Replacing residues in a minibinder against a protein adenylyltransferase

The target was a protein adenylyltransferase, or possibly one domain of it: MKREIREQVEKFLEKQDAVVLSYLFGSVAQQRAGKLSDVDLAVYLDETLNSYEKFDLELELLSDLGDIICTDRVDLVVMNDAPISLNFEVIKANHPLFIRDKDLKVDFEHYIMSRYLDRQFYNLRWADDLIRKTANRIK

The starting minibinder had this sequence: DDDDDDDDYRRRRRRRRRIKVLARALPTYRGKLIAAIAHGPDDPMVAYYLFRFIILLDALIRLIAAA

Computed backbone of the complex, before any changes:
Amino acid sequence: MKREIREQVEKFLEKQDAVVLSYLFGSVAQQRAGKLSDVDLAVYLDETLNSYEKFDLELELLSDLGDIICTDRVDLVVMNDAPISLNFEVIKANHPLFIRDKDLKVDFEHYIMSRYLDRQFYNLRWADDLIRKTANRIK
Amino acid sequence: DDDDDDDDYRRRRRRRRRIKVLARALPTYRGKLIAAIAHGPDDPMVAYYLFRFIILLDALIRLIAAA
Repeated sequence: MKREIREQVEKFLEKQDAVVLSYLFGSVAQQRAGKLSDVDLAVYLDETLNSYEKFDLELELLSDLGDIICTDRVDLVVMNDAPISLNFEVIKANHPLFIRDKDLKVDFEHYIMSRYLDRQFYNLRWADDLIRKTANRIK
Repeated sequence: DDDDDDDDYRRRRRRRRRIKVLARALPTYRGKLIAAIAHGPDDPMVAYYLFRFIILLDALIRLIAAA
């Protein structure tokens, strides 16, 4: 992706209040794939959005990003709902675009990396952490 | 179609745009689902992409039915 287009994408994403983290990944992030390759983008959205609101925003982002990048081949991953393995692929590519919350980025990436690298060994730990976080929110 | 007020026109235009976005996205998610199945049918990505495909298709059907 050209630097000028990347800058326009970053500026666009910054204006989207509900976009907290955003990344480029896939073939475009690692090397300049041909024009037939998808542009793979990932976003982590504000947790206060319900499922319908997240989906509605996803469609708006797809449309607007397609216009900015000048392609119909934009694929958008909503990381909030994506499997650990897909989120690890995004983070492994290490191409952040716009980051609204740096502390959340560090915590989220650490969580994904820990779960992926030690998935079998850490399944019980992950479930335990989730229960504690949920109990703290309920209080 | 007639010369309605701005709200009705914008709502119909937004609906048509969303139909186009959904119709273009469905083949991509189908392809991702097929790739996930080939990697391993028990892979969590299979359930994820199947669910996403169903959600996108349902949204498309509802928008078409409302047009």

Every structure and binding outcome described here came from computational prediction, and none was measured.

The first mutant carried arginine in place of the binder's Gly31 and was predicted to bind more strongly than the starting design. The glycine, in the first helix, had made no steady contact. Arginine formed a salt bridge with the target's Asp38 and lay against its Arg73, and the new bridge apparently outweighed having like charges so close. This became the working design.

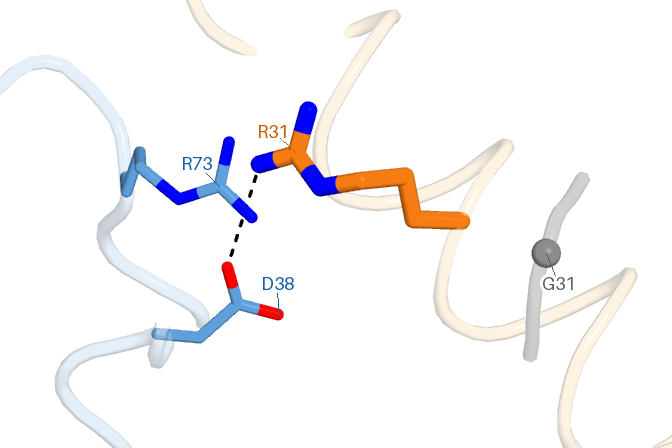
Arginine in place of Gly31 near the target's Asp38 and Arg73, with the old residue gray, the new one orange and the target's residues blue. These views use one predicted model apiece and draw its polar contacts as dashes; a bond that most other predictions lack is treated as absent in the text.

With proline in place of Asp42, predicted recognition of the target was far poorer than in the working design. The mutant could not be placed reliably on the target. This loop aspartate had made no steady contact, so lost contacts do not explain the drop. Proline may have constrained the turn into the second helix.

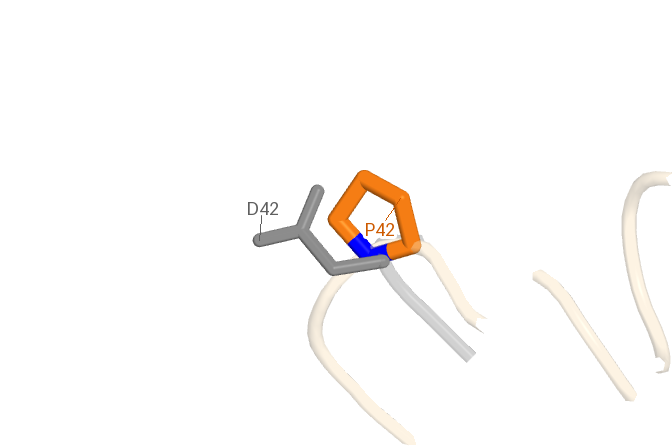
Proline in place of Asp42, overlaid on the earlier design's pose, with no target residue close enough to draw.

The mutant with aspartate in place of Tyr48 looked like a much worse binder in the prediction, with no dependable binding position. From the second helix, the tyrosine had rested on the target's Ala82, Pro83 and Leu86. A short, charged side chain was probably a poor cover for that nonpolar patch.

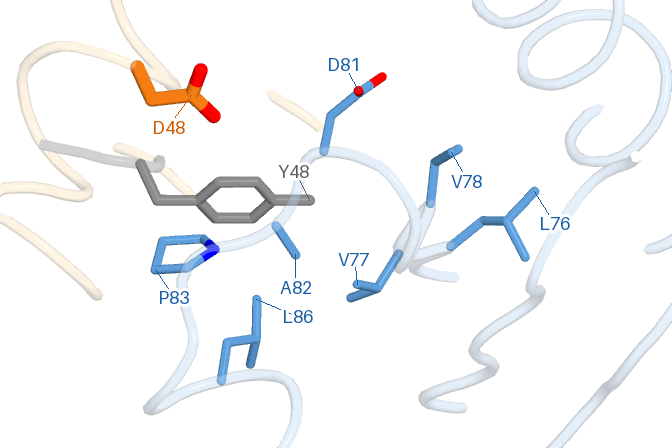
Aspartate in place of Tyr48, with target residues including Ala82, Pro83 and Leu86.

Next came tyrosine in place of Arg17, glutamine in place of Arg31 and glycine in place of Ala59. This binder was predicted to bind far more weakly, and its placement was uncertain. In the working design, Arg17 had formed salt bridges with the target's Glu60 and Asp64 and a hydrogen bond with its Ser63. Arg31 had paired with the target's Asp38, and Ala59 had touched its Phe55. Any of these losses could have mattered.

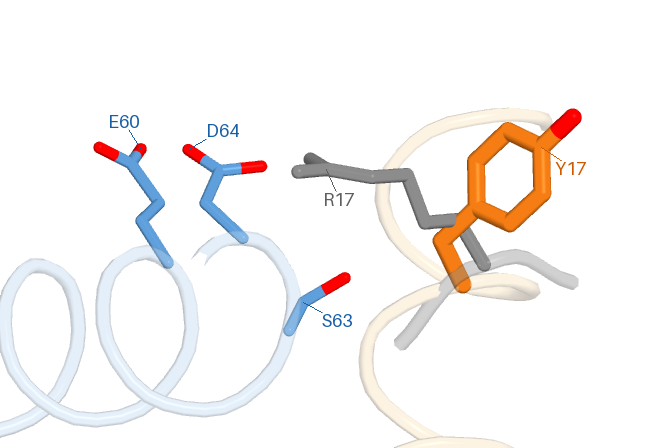
Tyrosine in place of Arg17, with the target's Glu60, Ser63 and Asp64.

With proline in place of both Asp3 and Asp42, modelled recognition was far poorer, and no reliable complex emerged. Neither loop residue had been in steady contact with the target. Pro42 alone had done the same, so little could be learned about position 3.

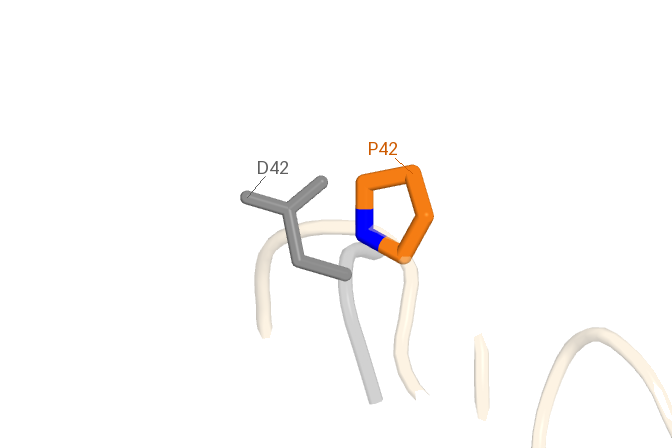
Proline in place of Asp42, overlaid on the earlier pose, with no target residue in drawing range.

A mutant with glutamine in place of both Arg24 and Arg31, and glycine in place of Ala59, looked like a worse binder in the model. Gln24 only grazed the target's Asp72, where arginine had rested, and Gln31 and Gly59 made no steady contact. The binder's Thr28 and Tyr29 also lost hydrogen bonds to the target's backbone. Still, a complex was modelled despite Gln31 and Gly59, which cast suspicion on Tyr17 in the earlier triple mutant.

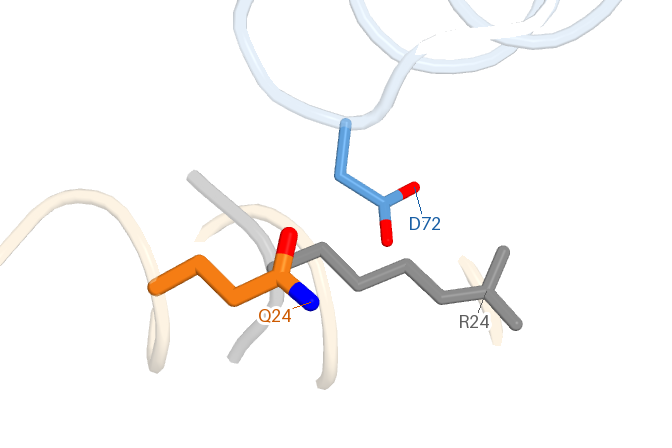
Glutamine in place of Arg24, with the target's Asp72.

Tryptophan in place of both Tyr29 and Tyr48, with phenylalanine in place of Arg31, gave weaker predicted binding than the working design. Trp29 only brushed the target's Asp75 and Leu76, without tyrosine's hydrogen bond to the Leu76 backbone. Trp48 kept the target's Ala82 and Pro83 but traded Leu86 for Asp81. Phe31 made no steady contact, and both it and the binder's Lys32 were left without a bridge to the target's Asp38. The aromatic rings seemed not to repay the polar contacts lost.

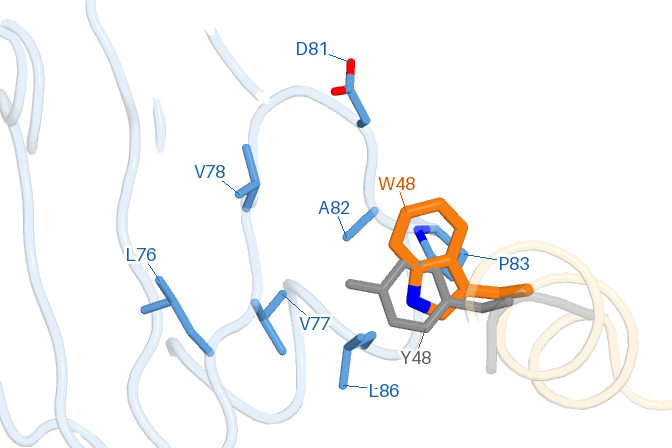
Tryptophan in place of Tyr48, with target residues including Asp81, Ala82, Pro83 and Leu86.

With methionine in place of Leu22, tyrosine in place of Lys32 and valine in place of Ile55, predicted recognition was much poorer, and the binder had no settled position. Leu22 had leaned on the target's Leu59, and Ile55 on its Phe55. Lys32 had bridged the target's Asp38 and Asp40 and lain against its Asp75. Removing a positive charge from that acidic cluster was a plausible cause, though it was not tested alone.

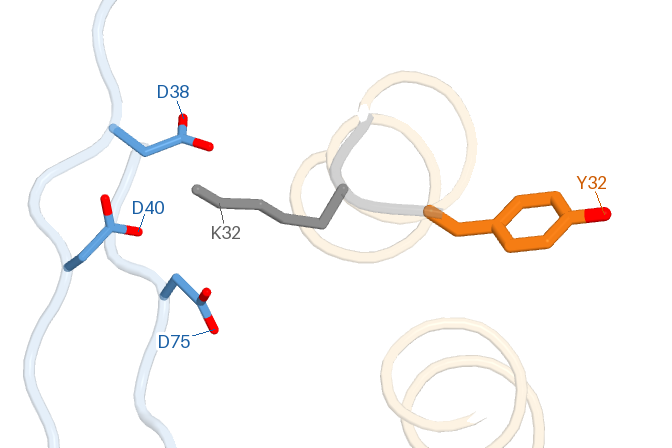
Tyrosine in place of Lys32, overlaid on the earlier pose, with the target's Asp38, Asp40 and Asp75.

The mutant with tyrosine in place of Arg17 and glutamate in place of Arg24 was modelled as a far worse binder, with no trustworthy placement. Tyrosine could not reproduce the salt bridges to the target's Glu60 and Asp64, and glutamate put a negative charge where arginine had met its Asp72. Both probably suited this acidic surface poorly.

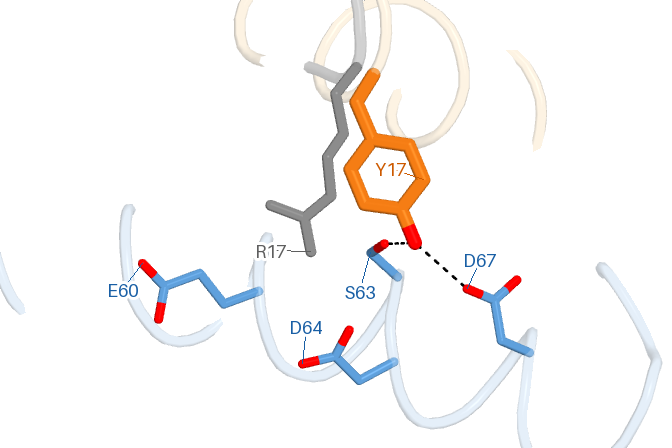
Tyrosine in place of Arg17, with the target's Glu60, Ser63, Asp64 and Asp67.

Another mutant combined isoleucine in place of Met45, methionine in place of Arg52 and leucine in place of Ala67. It was predicted to bind more strongly and became the working design. In the second helix, Ile45 kept methionine's contact with the target's Leu86 and added Ser85, while the binder's Pro44 settled against the target's Pro83. Met52 gave up a salt bridge and only skimmed the target's Glu58, and position 67 still made no steady contact. Better packing around the target's Leu86 may have helped, but no replacement could be credited individually.

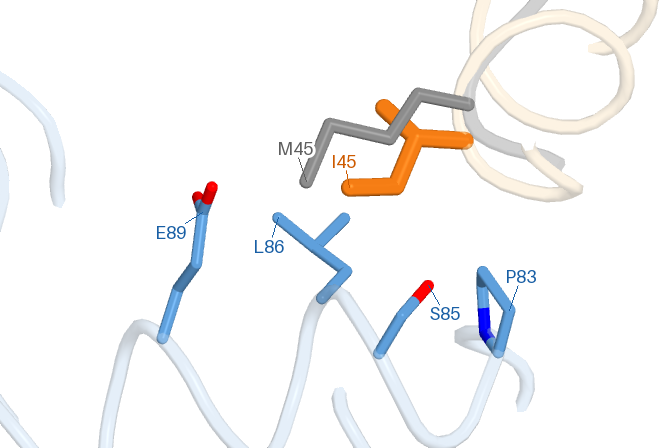
Isoleucine in place of Met45, with the target's Pro83, Ser85, Leu86 and Glu89.

When proline in place of Asp42 was tried on this new working design, predicted recognition was again far poorer, with no reliable complex. The aspartate still had no steady contact to lose, so the loop's shape remained the likelier explanation.

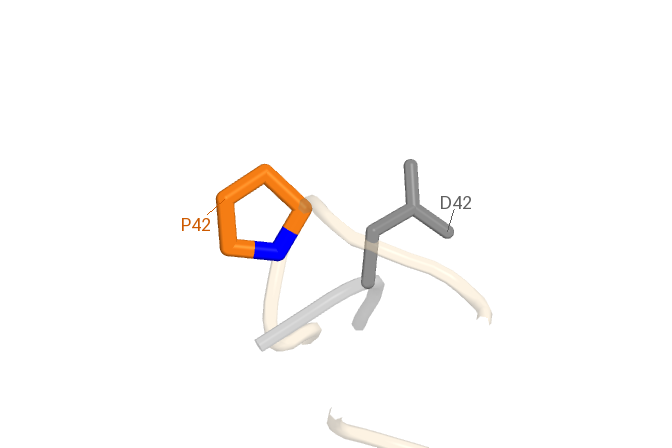
Proline in place of Asp42, overlaid on the working design's pose, with no target residue near enough to show.

The mutant with aspartate in place of Arg10, valine in place of Leu26 and arginine in place of Tyr29 looked like a much worse binder in the prediction and could not be positioned with confidence. Of these first-helix residues, only Tyr29 had made a steady contact, its hydrogen bond to the backbone of the target's Leu76. That alone hardly explained so large a drop. Valine's lower helix propensity or the changed charges may have contributed.

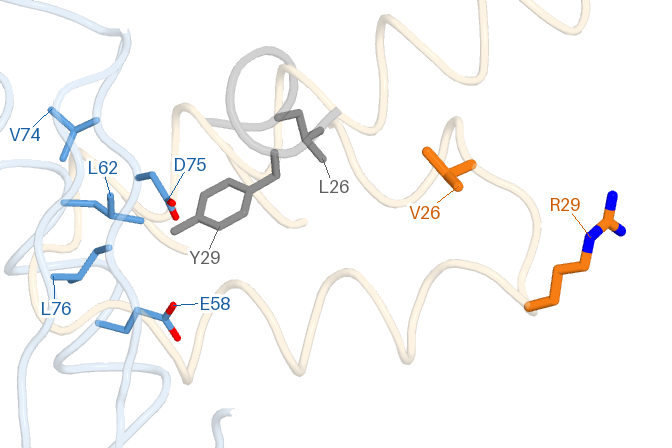
Arginine in place of Tyr29 and valine in place of Leu26, overlaid on the earlier pose, with target residues including Leu62, Asp75 and Leu76.

Serine in place of Pro44, together with tyrosine in place of Leu56, gave stronger predicted binding, and both were carried forward. Ser44 touched the target's Pro83 as proline had. Leucine had reached only the target's Phe55, whereas Tyr56 also lay against Glu58, Leu59 and Leu62 and hydrogen bonded to Glu58. A ring with a polar tip plausibly suited this mixed surface, although it was not tested alone. The binder's Asp42 gained a hydrogen bond to the target's Ser85, while Tyr29 lost its bond to the target's Leu76, which was evidently dispensable here.

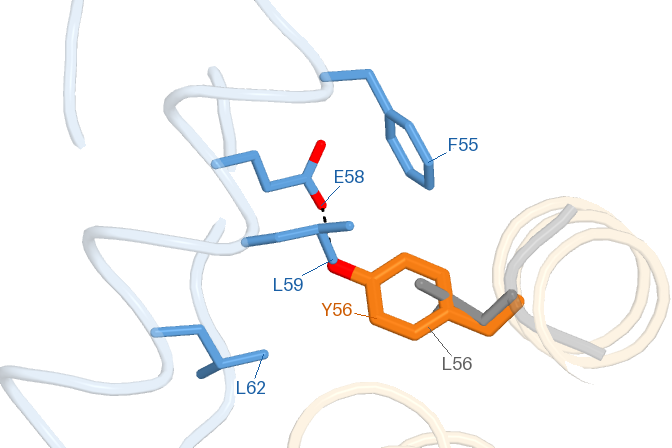
Tyrosine in place of Leu56, with the target's Phe55, Glu58, Leu59 and Leu62.

With histidine in place of Arg24, valine in place of Thr28 and glutamate in place of Pro41, predicted recognition improved, making this the working design. His24 stayed against the target's Asp72 without arginine's salt bridge. Val28 exchanged a hydrogen bond to the Asp72 backbone for broader packing along the target's Arg73, Val74 and Asp75. In the loop, where proline had made no steady contact, Glu41 came near the target's like-charged Glu89. Valine's packing, or a new bridge between the binder's Arg14 and the target's Glu60, may have offset these costs.

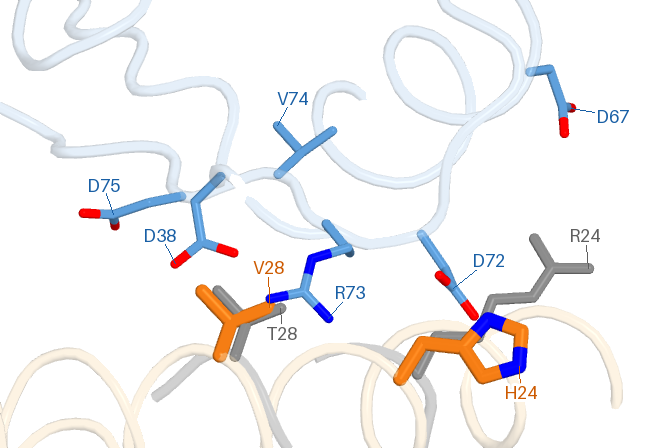
Valine in place of Thr28 and histidine in place of Arg24, with target residues including Asp72, Arg73, Val74 and Asp75.

The mutant with phenylalanine in place of Arg17, arginine in place of Lys32 and glutamine in place of Asp42 was modelled as a far worse binder, with no dependable placement. Arg17 had bridged the target's Glu60 and Asp64, and Lys32 its Asp38 and Asp40. Asp42 had by now added a salt bridge with the target's Arg119. Position 32 kept its charge, so the other replacements were likelier culprits, though the effects could not be separated.

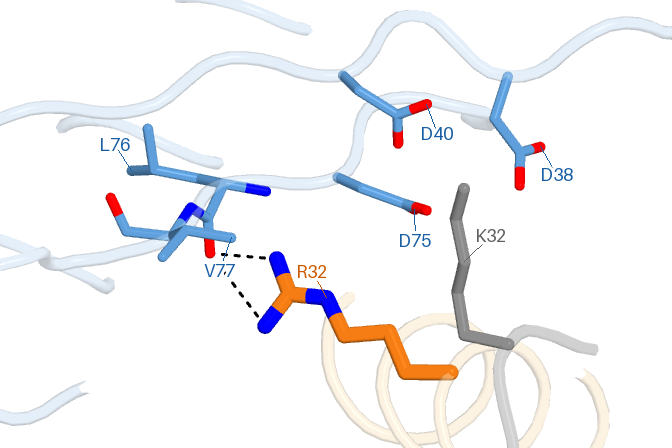
Arginine in place of Lys32, with target residues including Asp38, Asp40 and Asp75.

With alanine in place of His24, the binder was predicted to bind about as strongly as the working design, which was kept. Alanine still touched the target's Asp72, suggesting that the histidine ring itself contributed little.

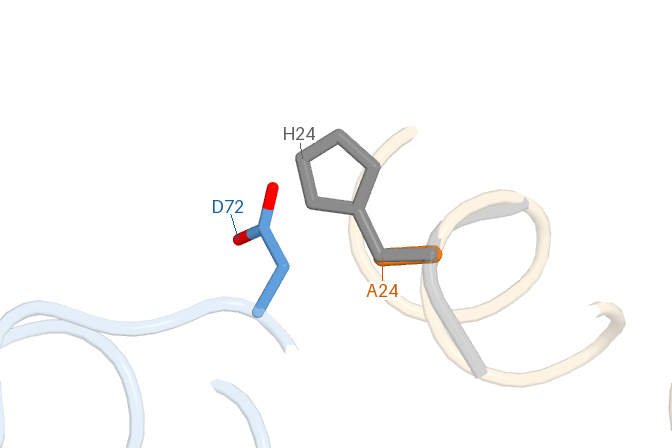
Alanine in place of His24, with the target's Asp72.

Serine in place of the binder's Leu63 left predicted recognition about equal, and was not adopted. Neither residue made steady contact from this second-helix position. The binder's Arg14 and Arg18 lost their bridges to the target's Glu60 at no evident cost.

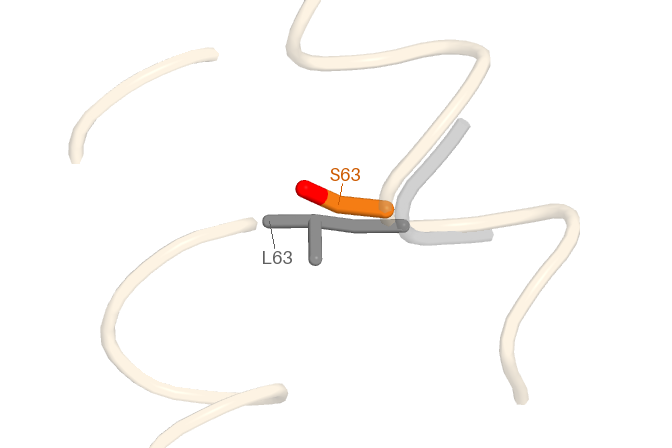
Serine in place of the binder's Leu63, with no target residue close enough to draw.

The mutant with arginine in place of His39 looked like neither a better nor a worse binder in the model, and was also set aside. Neither side chain steadily engaged the target, so the added charge in the first helix had no lasting partner there.

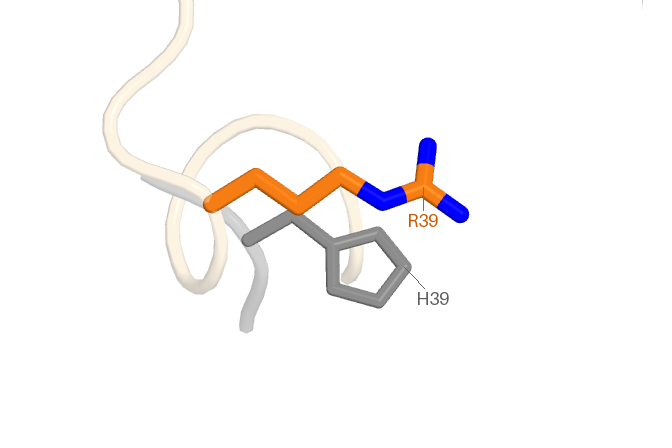
Arginine in place of His39, with no target residue in drawing range.

The best design overall kept His24, Val28, Arg31, Glu41, Ser44, Ile45, Met52, Tyr56 and Leu67. It had a confidently modelled interface and was predicted to bind far better than the start. Its sequence was: DDDDDDDDYRRRRRRRRRIKVLAHALPVYRRKLIAAIAHGEDDSIVAYYLFMFIIYLDALIRLIAAL

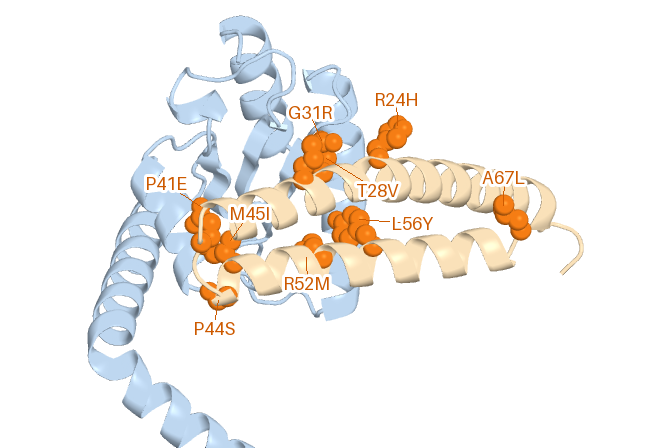
The whole final complex, with the target pale blue, the binder pale orange and the side chains that differ from the start as orange spheres.

The predictions favored positive side chains on the binder's first helix, facing the target's acids: Arg17 at Glu60 and Asp64, Arg18 at Asp56 and Glu60, Arg31 at Asp38, and Lys32 at Asp38 and Asp40. The binder's Val21 and Leu22 supplied nonpolar contact with the target's Leu59, and Val28 with the stretch around its Val74. On the second helix, the favored design covered the target's Pro83 and Leu86 with Tyr48, backed by Ile45, and its Phe55 with Ile55, Ala59 and Tyr56, whose hydroxyl also reached Glu58.

The predictions argued most directly against proline at binder position 42, where aspartate came to pair with the target's Arg119, and against aspartate at 48. Aromatic residues at 17 or 32 and neutral ones at 31 also accompanied weaker predicted binding, though always alongside other replacements. Alanine at 24, arginine at 39 and serine at 63 were each tolerated but offered no predicted gain.